Engineer: What surface of the target does this nanobody cover? The target is acyl-coenzyme A thioesterase THEM4 from a Hydrogenedentes bacterium, possibly just one domain of it.

Target sequence: MRVAYFLRESDAVVCARAWFGWAAEGPPGHAHGGSILTVLDEVMGMATWCAGYLAIAASVTAHFRKKIPLGTDTTVEARVCRTERRKIYTQAALCDLRGKSLFAEAEGLYVMQDIERFGGDKTLRKVLQEQQKK

Starting nanobody: QVQLVESGGGLVQAGGSLRLSCAASGRDLIFPVMGWFRQAPGKEREFVAVVFYNPDNTDYAHSVKGRFTISRDNAKNTVYLQMNSLKPEDTAVYYCAVIAMGPGGRRDLYWGQGTQVTVSS

The two are predicted to dock like this:
């Protein structure tokens, strides 16, 4: 599959254009549920980071509403809905380009992480640790 | 394939101002975290400021609070550092730093080439 991410300026919603090609096939002629879930998780996770919550997935629930024919262009939108201490609750929807058909939707729980778990650059650790010190 | 284009450095007298900018680009990516670091001769690279996609979500090193302002233009994926009331101690190479996120859920850190800021007394 091919995915391009962007941010909608009007309301700071994280968006994606997702195209499910041959390599994303699950049921004959249709996108695999795992590929759909991957895009939903990625957009929701990005929404947490864009909102300033350096969080990763703890739980994702997907609802598959319609099969997606291979070669279909889709739009995906995700947002942070509420926060509760270290818990960040998100929602996402995956539709056709015109918003006419809802193919899938998801809810997610993302949890803010200790920077050491990313194992990143020493300088990045300092940046993220400074953010978490308040 | 992330590209960072930095500008705005130079020589300025103490008490003066400079504005740094760094434009980030990359195919199919977003930049949820953008910031600035600096490195003076003989010292380790140190944090200066960070801004998240929500421009109200910022943080600063104690040494620059009240003098420096970080901001971003989300339409251009460009981060700015307005440096006011500059001191000789602010002399350093300033580095743009961005976190890029894209397909596969990767979170990669990228650095600019650096721009020299020199504050004369």

Analyst: It covers a largely hydrophobic patch formed by the target's helical M46, W49 and C50, the strand around Y5 and a helix near the C-terminus. Numbering is sequential along each chain, with no antibody scheme. All the structures and binding changes here are computed, not measured.

Engineer: The starting design is the current lead. The binder's M101, in CDR3, rests against target M46 and W49. Is M to F at position 101 expected to enhance or reduce affinity?

Analyst: It is expected to do neither. F101 keeps M46 and trades W49 for Y5 and E42, while neighbouring CDR3 contacts drop away. The gains and losses may cancel, and the lead stays.

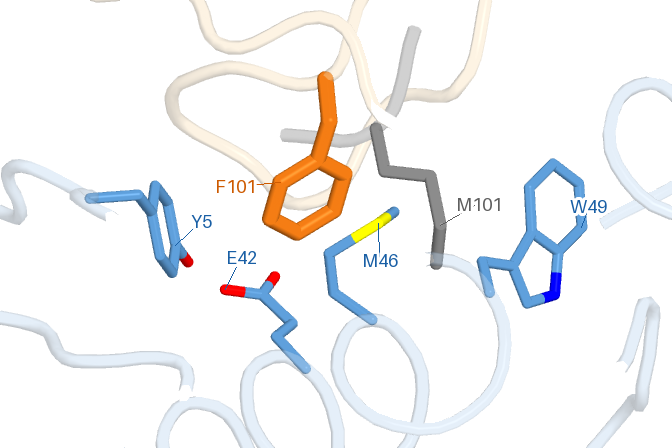
M to F at position 101 near target Y5, E42, M46 and W49, with the old side chain gray, the new one orange and target residues blue. Each close-up shows one of several predicted models, with close polar atoms joined by dashes; the text counts only contacts that most of the models share.

Engineer: In CDR1, I30 lies against target Y5, F6 and M46. How does I to V at position 30 look for binding?

Analyst: Unremarkable, with predicted binding about the same. The pose shifts, and V30 touches L7 in place of F6. A smaller branched hydrophobe seems adequate here.

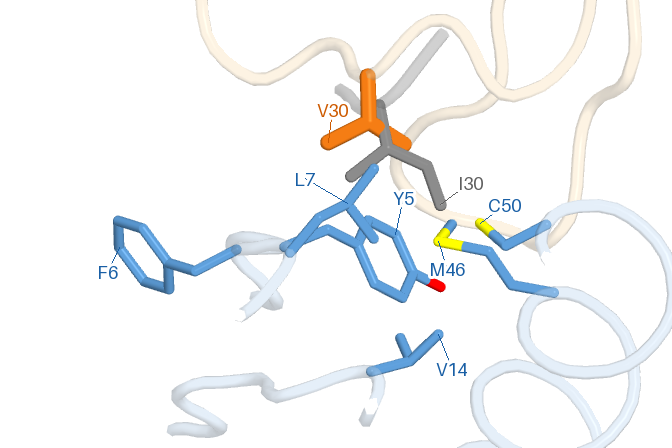
I to V at position 30, with target Y5, F6, L7 and M46.

Engineer: D59 in CDR2 sits near the like charge of target E130. Tell me whether D to R at position 59 affects binding.

Analyst: It doesn't appear to in the prediction. R59 hydrogen-bonds to the target's G52 backbone, but the pose moves and several CDR3 contacts are lost, perhaps offsetting any relief from repulsion.

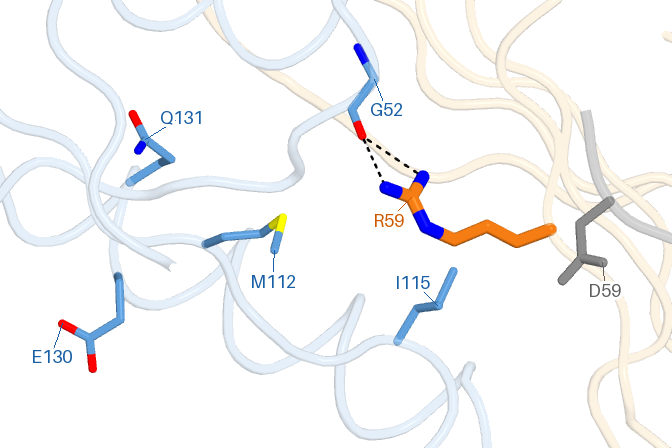
D to R at position 59, with target G52, E130 and Q131.

Engineer: G102 in CDR3 only grazes target Y5, E42 and M46. Should G to Q at position 102 raise or lower affinity?

Analyst: Neither is expected. Q102 merely brushes Y5, and the shifted pose exchanges some contacts for others. The longer side chain seems to find little to hold.

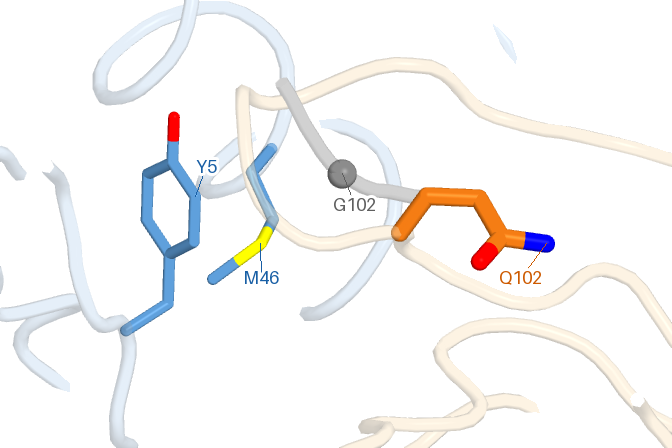
G to Q at position 102, with target Y5 and M46.

Engineer: N57 in CDR2 lightly touches target A51, G52 and Q131. How does N to K at position 57 look?

Analyst: Promising: predicted binding improves, and this becomes the current lead. K57 settles against G52, the pose shifts, and the binder's N54 gains a backbone-to-backbone hydrogen bond with target C50. Lysine's long aliphatic stem may help seat CDR2 at the end of that helix.

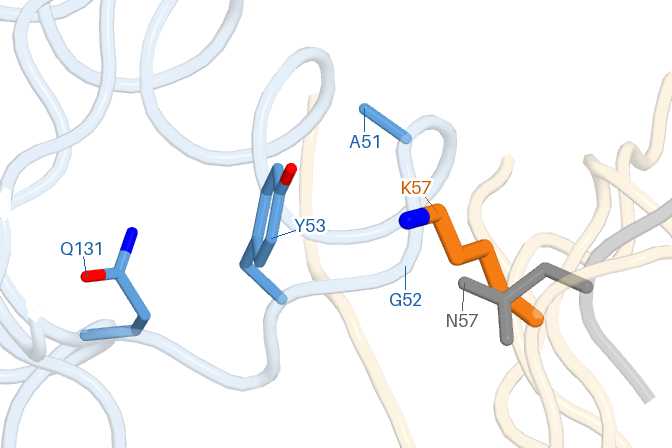
N to K at position 57, with target A51, G52, Y53 and Q131.

Engineer: With K57 carried forward, P103 in CDR3 just skims target V3. Tell me whether P to F at position 103 affects binding.

Analyst: It doesn't appear to, as modelled. F103 reaches target R2, but a contact so near the chain's end may be too exposed to add much.

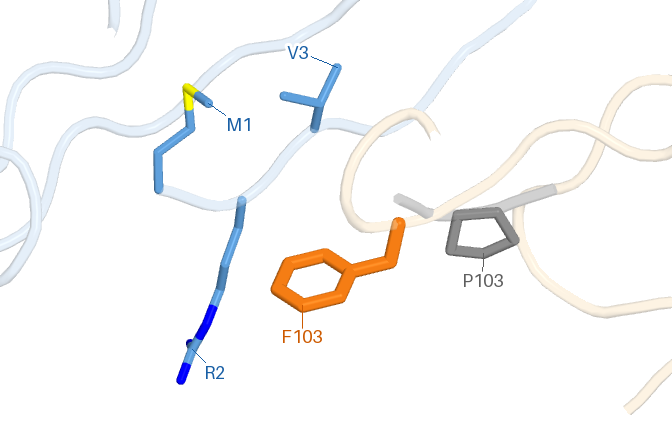
P to F at position 103, with target M1, R2 and V3.

Engineer: R107 in CDR3 leans on target W49 and Q131. Is R to H at position 107 expected to strengthen or weaken binding?

Analyst: It is expected to do neither. H107 keeps W49 and moves to Q132, forming a hydrogen bond through the backbone. Both side chains have flat groups that can lie against tryptophan, which may explain the tie.

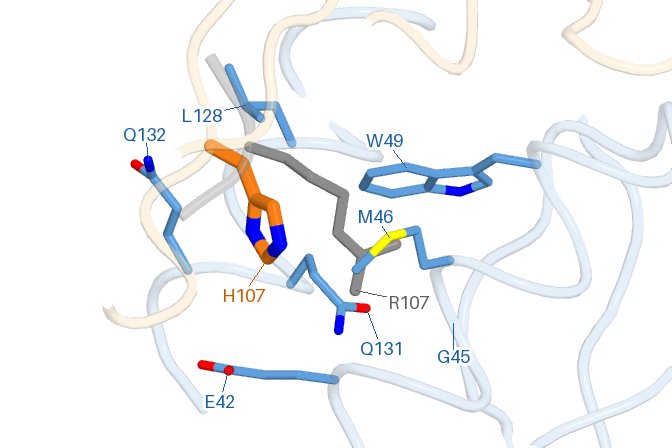
R to H at position 107, with target W49, Q131 and Q132.

Engineer: G105 in CDR3 makes only glancing contact with target Y5 and E42. How does G to L at position 105 look?

Analyst: Unremarkable, with computed binding essentially unchanged. L105 meets target M1, V3 and E42, so there is room, but covering this partly polar rim apparently earns little.

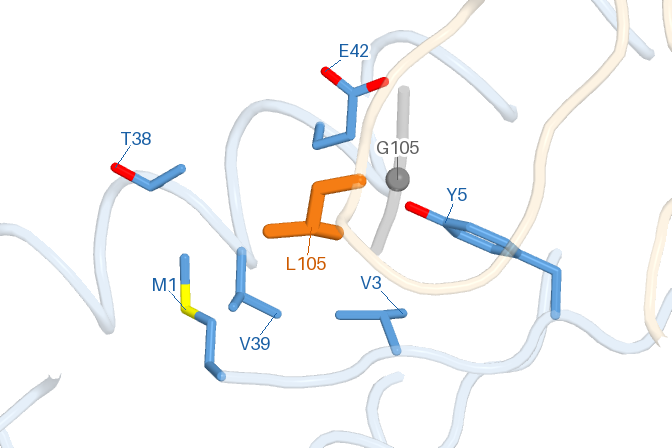
G to L at position 105, with target M1, V3, Y5 and E42.

Engineer: The binder's F52, in CDR2, sits against target G52 and L54. Tell me whether F to M at position 52 affects binding.

Analyst: It seems to: predicted binding weakens, so F52 stays. Methionine touches the same residues in a shifted pose, so the contacts alone don't explain the loss. A rigid, flat ring may cover the target's glycine better than a flexible chain does.

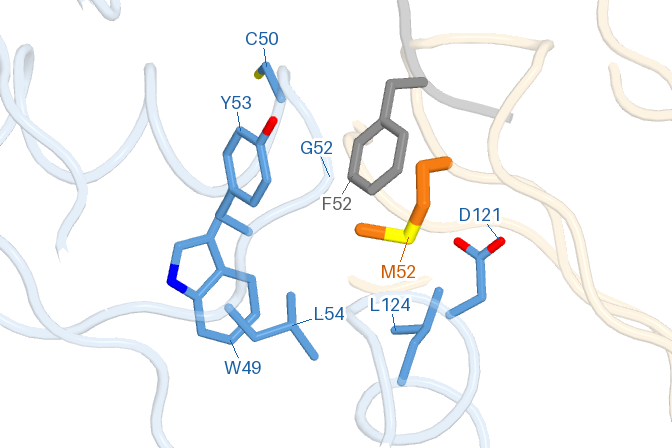
F to M at position 52, with target W49, G52 and L54.

Engineer: V50 in CDR2 has no lasting target contact in the current lead. Should V to I at position 50 enhance or reduce affinity?

Analyst: Neither is expected. I50 reaches target I115, a reasonable hydrophobic pairing, but probably too small an addition to matter.

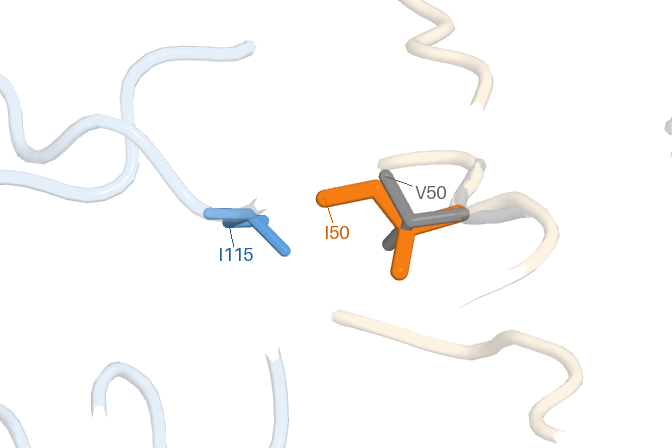
V to I at position 50, with target I115.

Engineer: Back to the binder's F52, against target G52 and L54. How does F to L at position 52 look?

Analyst: Very poor; predicted binding deteriorates sharply. L52 only grazes G52 and no longer holds L54. The pose shifts, and target C50 loses both its contact with the binder's P32 and its hydrogen bond with N54. Taken with methionine, this suggests that hydrophobicity is not enough, and that the ring's shape and reach help seat the surrounding loops.

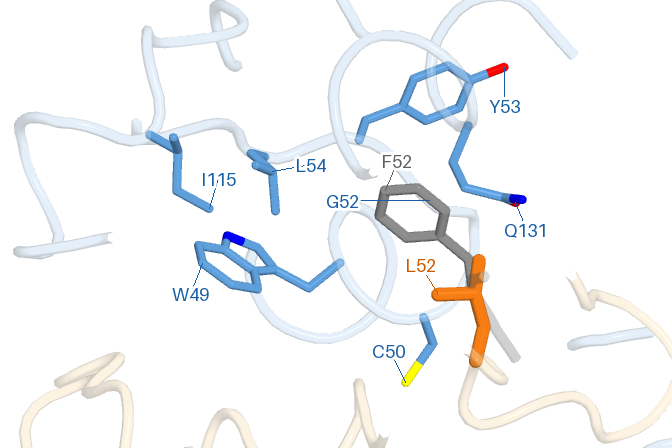
F to L at position 52, with target C50, G52 and L54.

Engineer: R106 in CDR3 makes no consistent contact with the target. Tell me whether R to L at position 106 affects binding.

Analyst: The prediction suggests not. L106 is just as detached. The binder's Y53 and R107 gain hydrogen bonds to target E9 and the E42 backbone, respectively, without evident benefit.

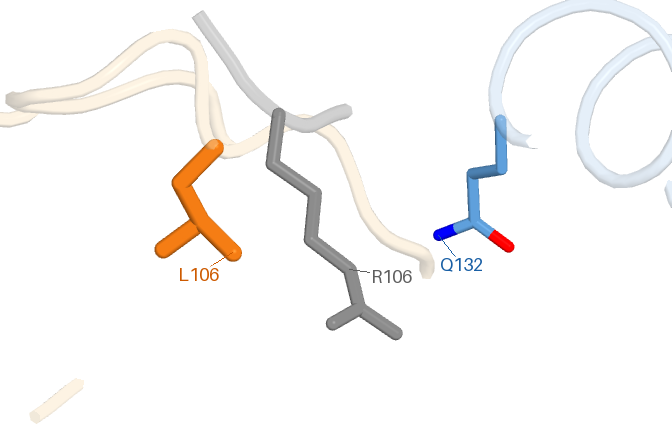
R to L at position 106, with target Q132.

Engineer: P32 in CDR1 nestles against target W49 and C50. Is P to K at position 32 expected to enhance or reduce affinity?

Analyst: It is expected to reduce it greatly, and the lead stands. No reliable bound arrangement emerges, so the new contacts are unknown. Plausibly, a long charged side chain suits this hydrophobic spot badly, and the loop may also miss proline's rigidity.

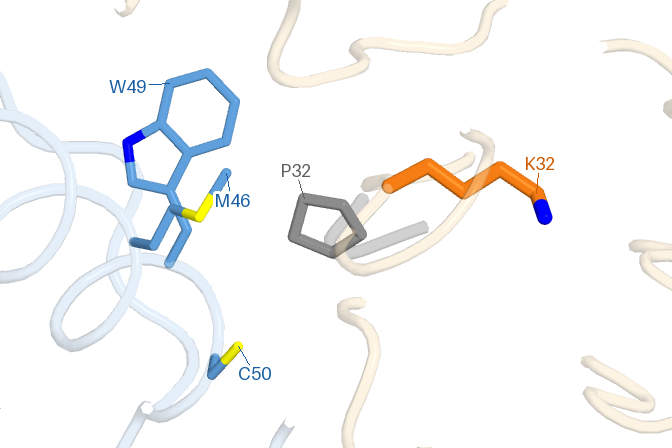
P to K at position 32, with target M46, W49 and C50.

Engineer: G104 in CDR3 faintly touches target Y5. How does G to A at position 104 look?

Analyst: Unremarkable, with modelled binding about level. A104 only brushes V3 and E42, so a methyl group seems to fit without contributing.

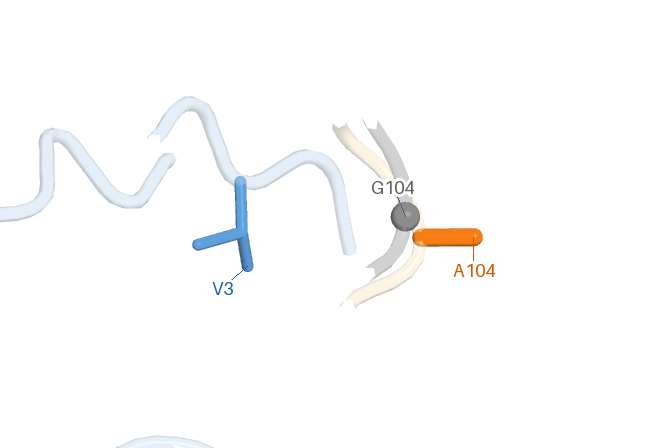
G to A at position 104, with target V3.

Engineer: G102 also just grazes target Y5 in the current lead. Tell me whether G to A at position 102 affects binding.

Analyst: It doesn't appear to in the model. A102 keeps the same faint contact. As with glutamine earlier, a side chain here seems tolerated but of little use.

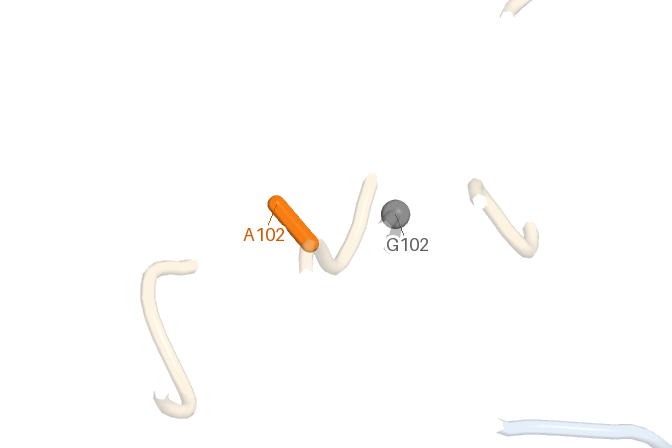
G to A at position 102, with no target residue close enough to be drawn.

Engineer: D28 in CDR1 touched target A4 at the start but has no stable contact in the current lead. Should D to N at position 28 raise or lower affinity?

Analyst: It is expected to raise it, and this becomes the current lead. N28 hydrogen-bonds to the backbone of target V3 and Y5 and rests against A4. Asparagine's amide can both donate and accept hydrogen bonds, whereas charged aspartate only accepts them, so it probably matches the exposed strand edge better.

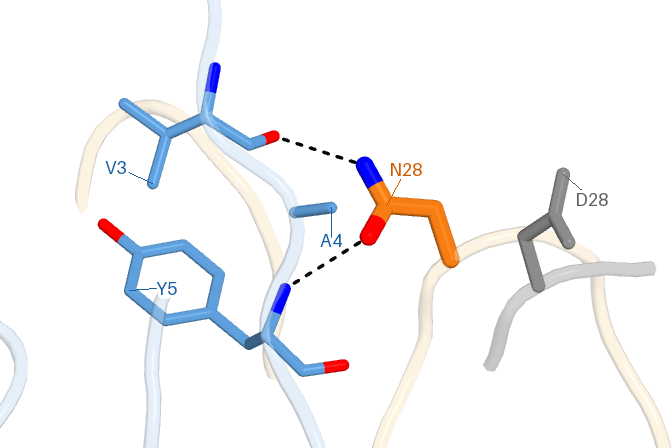
D to N at position 28, with target V3, A4 and Y5.

Engineer: With N28 and K57 in place, G104 lightly contacts target E42. How does G to S at position 104 look?

Analyst: Poor; predicted binding deteriorates, so glycine stays. S104 still only skims E42. The binder's M101 trades W49 for E42, P103 leaves Y5, and G105 loses its backbone hydrogen bond to E42. Alanine was tolerated on the previous lead, so the cause may be serine's hydroxyl or a loop that now sits differently.

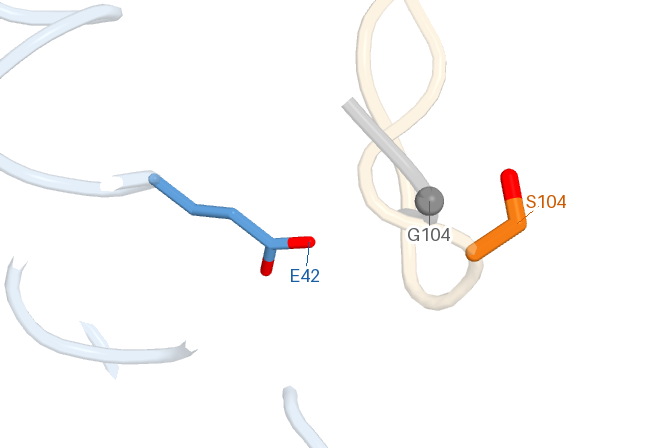
G to S at position 104, with target E42.

Engineer: Which design comes out best overall?

Analyst: The one with N to K at position 57 and D to N at position 28. It is predicted to bind far better than the start, with moderate confidence in the modelled interface.

Final sequence: QVQLVESGGGLVQAGGSLRLSCAASGRNLIFPVMGWFRQAPGKEREFVAVVFYNPDKTDYAHSVKGRFTISRDNAKNTVYLQMNSLKPEDTAVYYCAVIAMGPGGRRDLYWGQGTQVTVSS

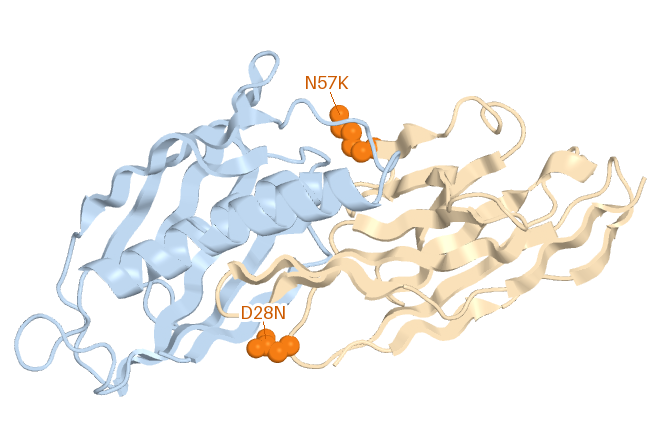
The whole final complex, with the target pale blue, the binder pale orange and the side chains that differ from the start as orange spheres.

Engineer: So what does this target want from a binder?

Analyst: The predictions favor hydrophobic cover over the target's M46, W49 and C50, supplied by the binder's I30, P32, Y53, I99 and M101. Within that group, valine serves at 30 and phenylalanine at 101. They also favor an aromatic ring at binder position 52, over target G52 and L54.

Around that core, they favor a neutral amide at binder position 28 to pair with the target's strand backbone, and lysine at 57 to lie against target G52. Position 107 accepts arginine or histidine against target W49.

The replacements to avoid are lysine at 32, leucine or methionine at 52 and, in the final design, serine at 104. Extra hydrophobic bulk at 50, 103 or 105 adds contacts but no predicted gain in binding.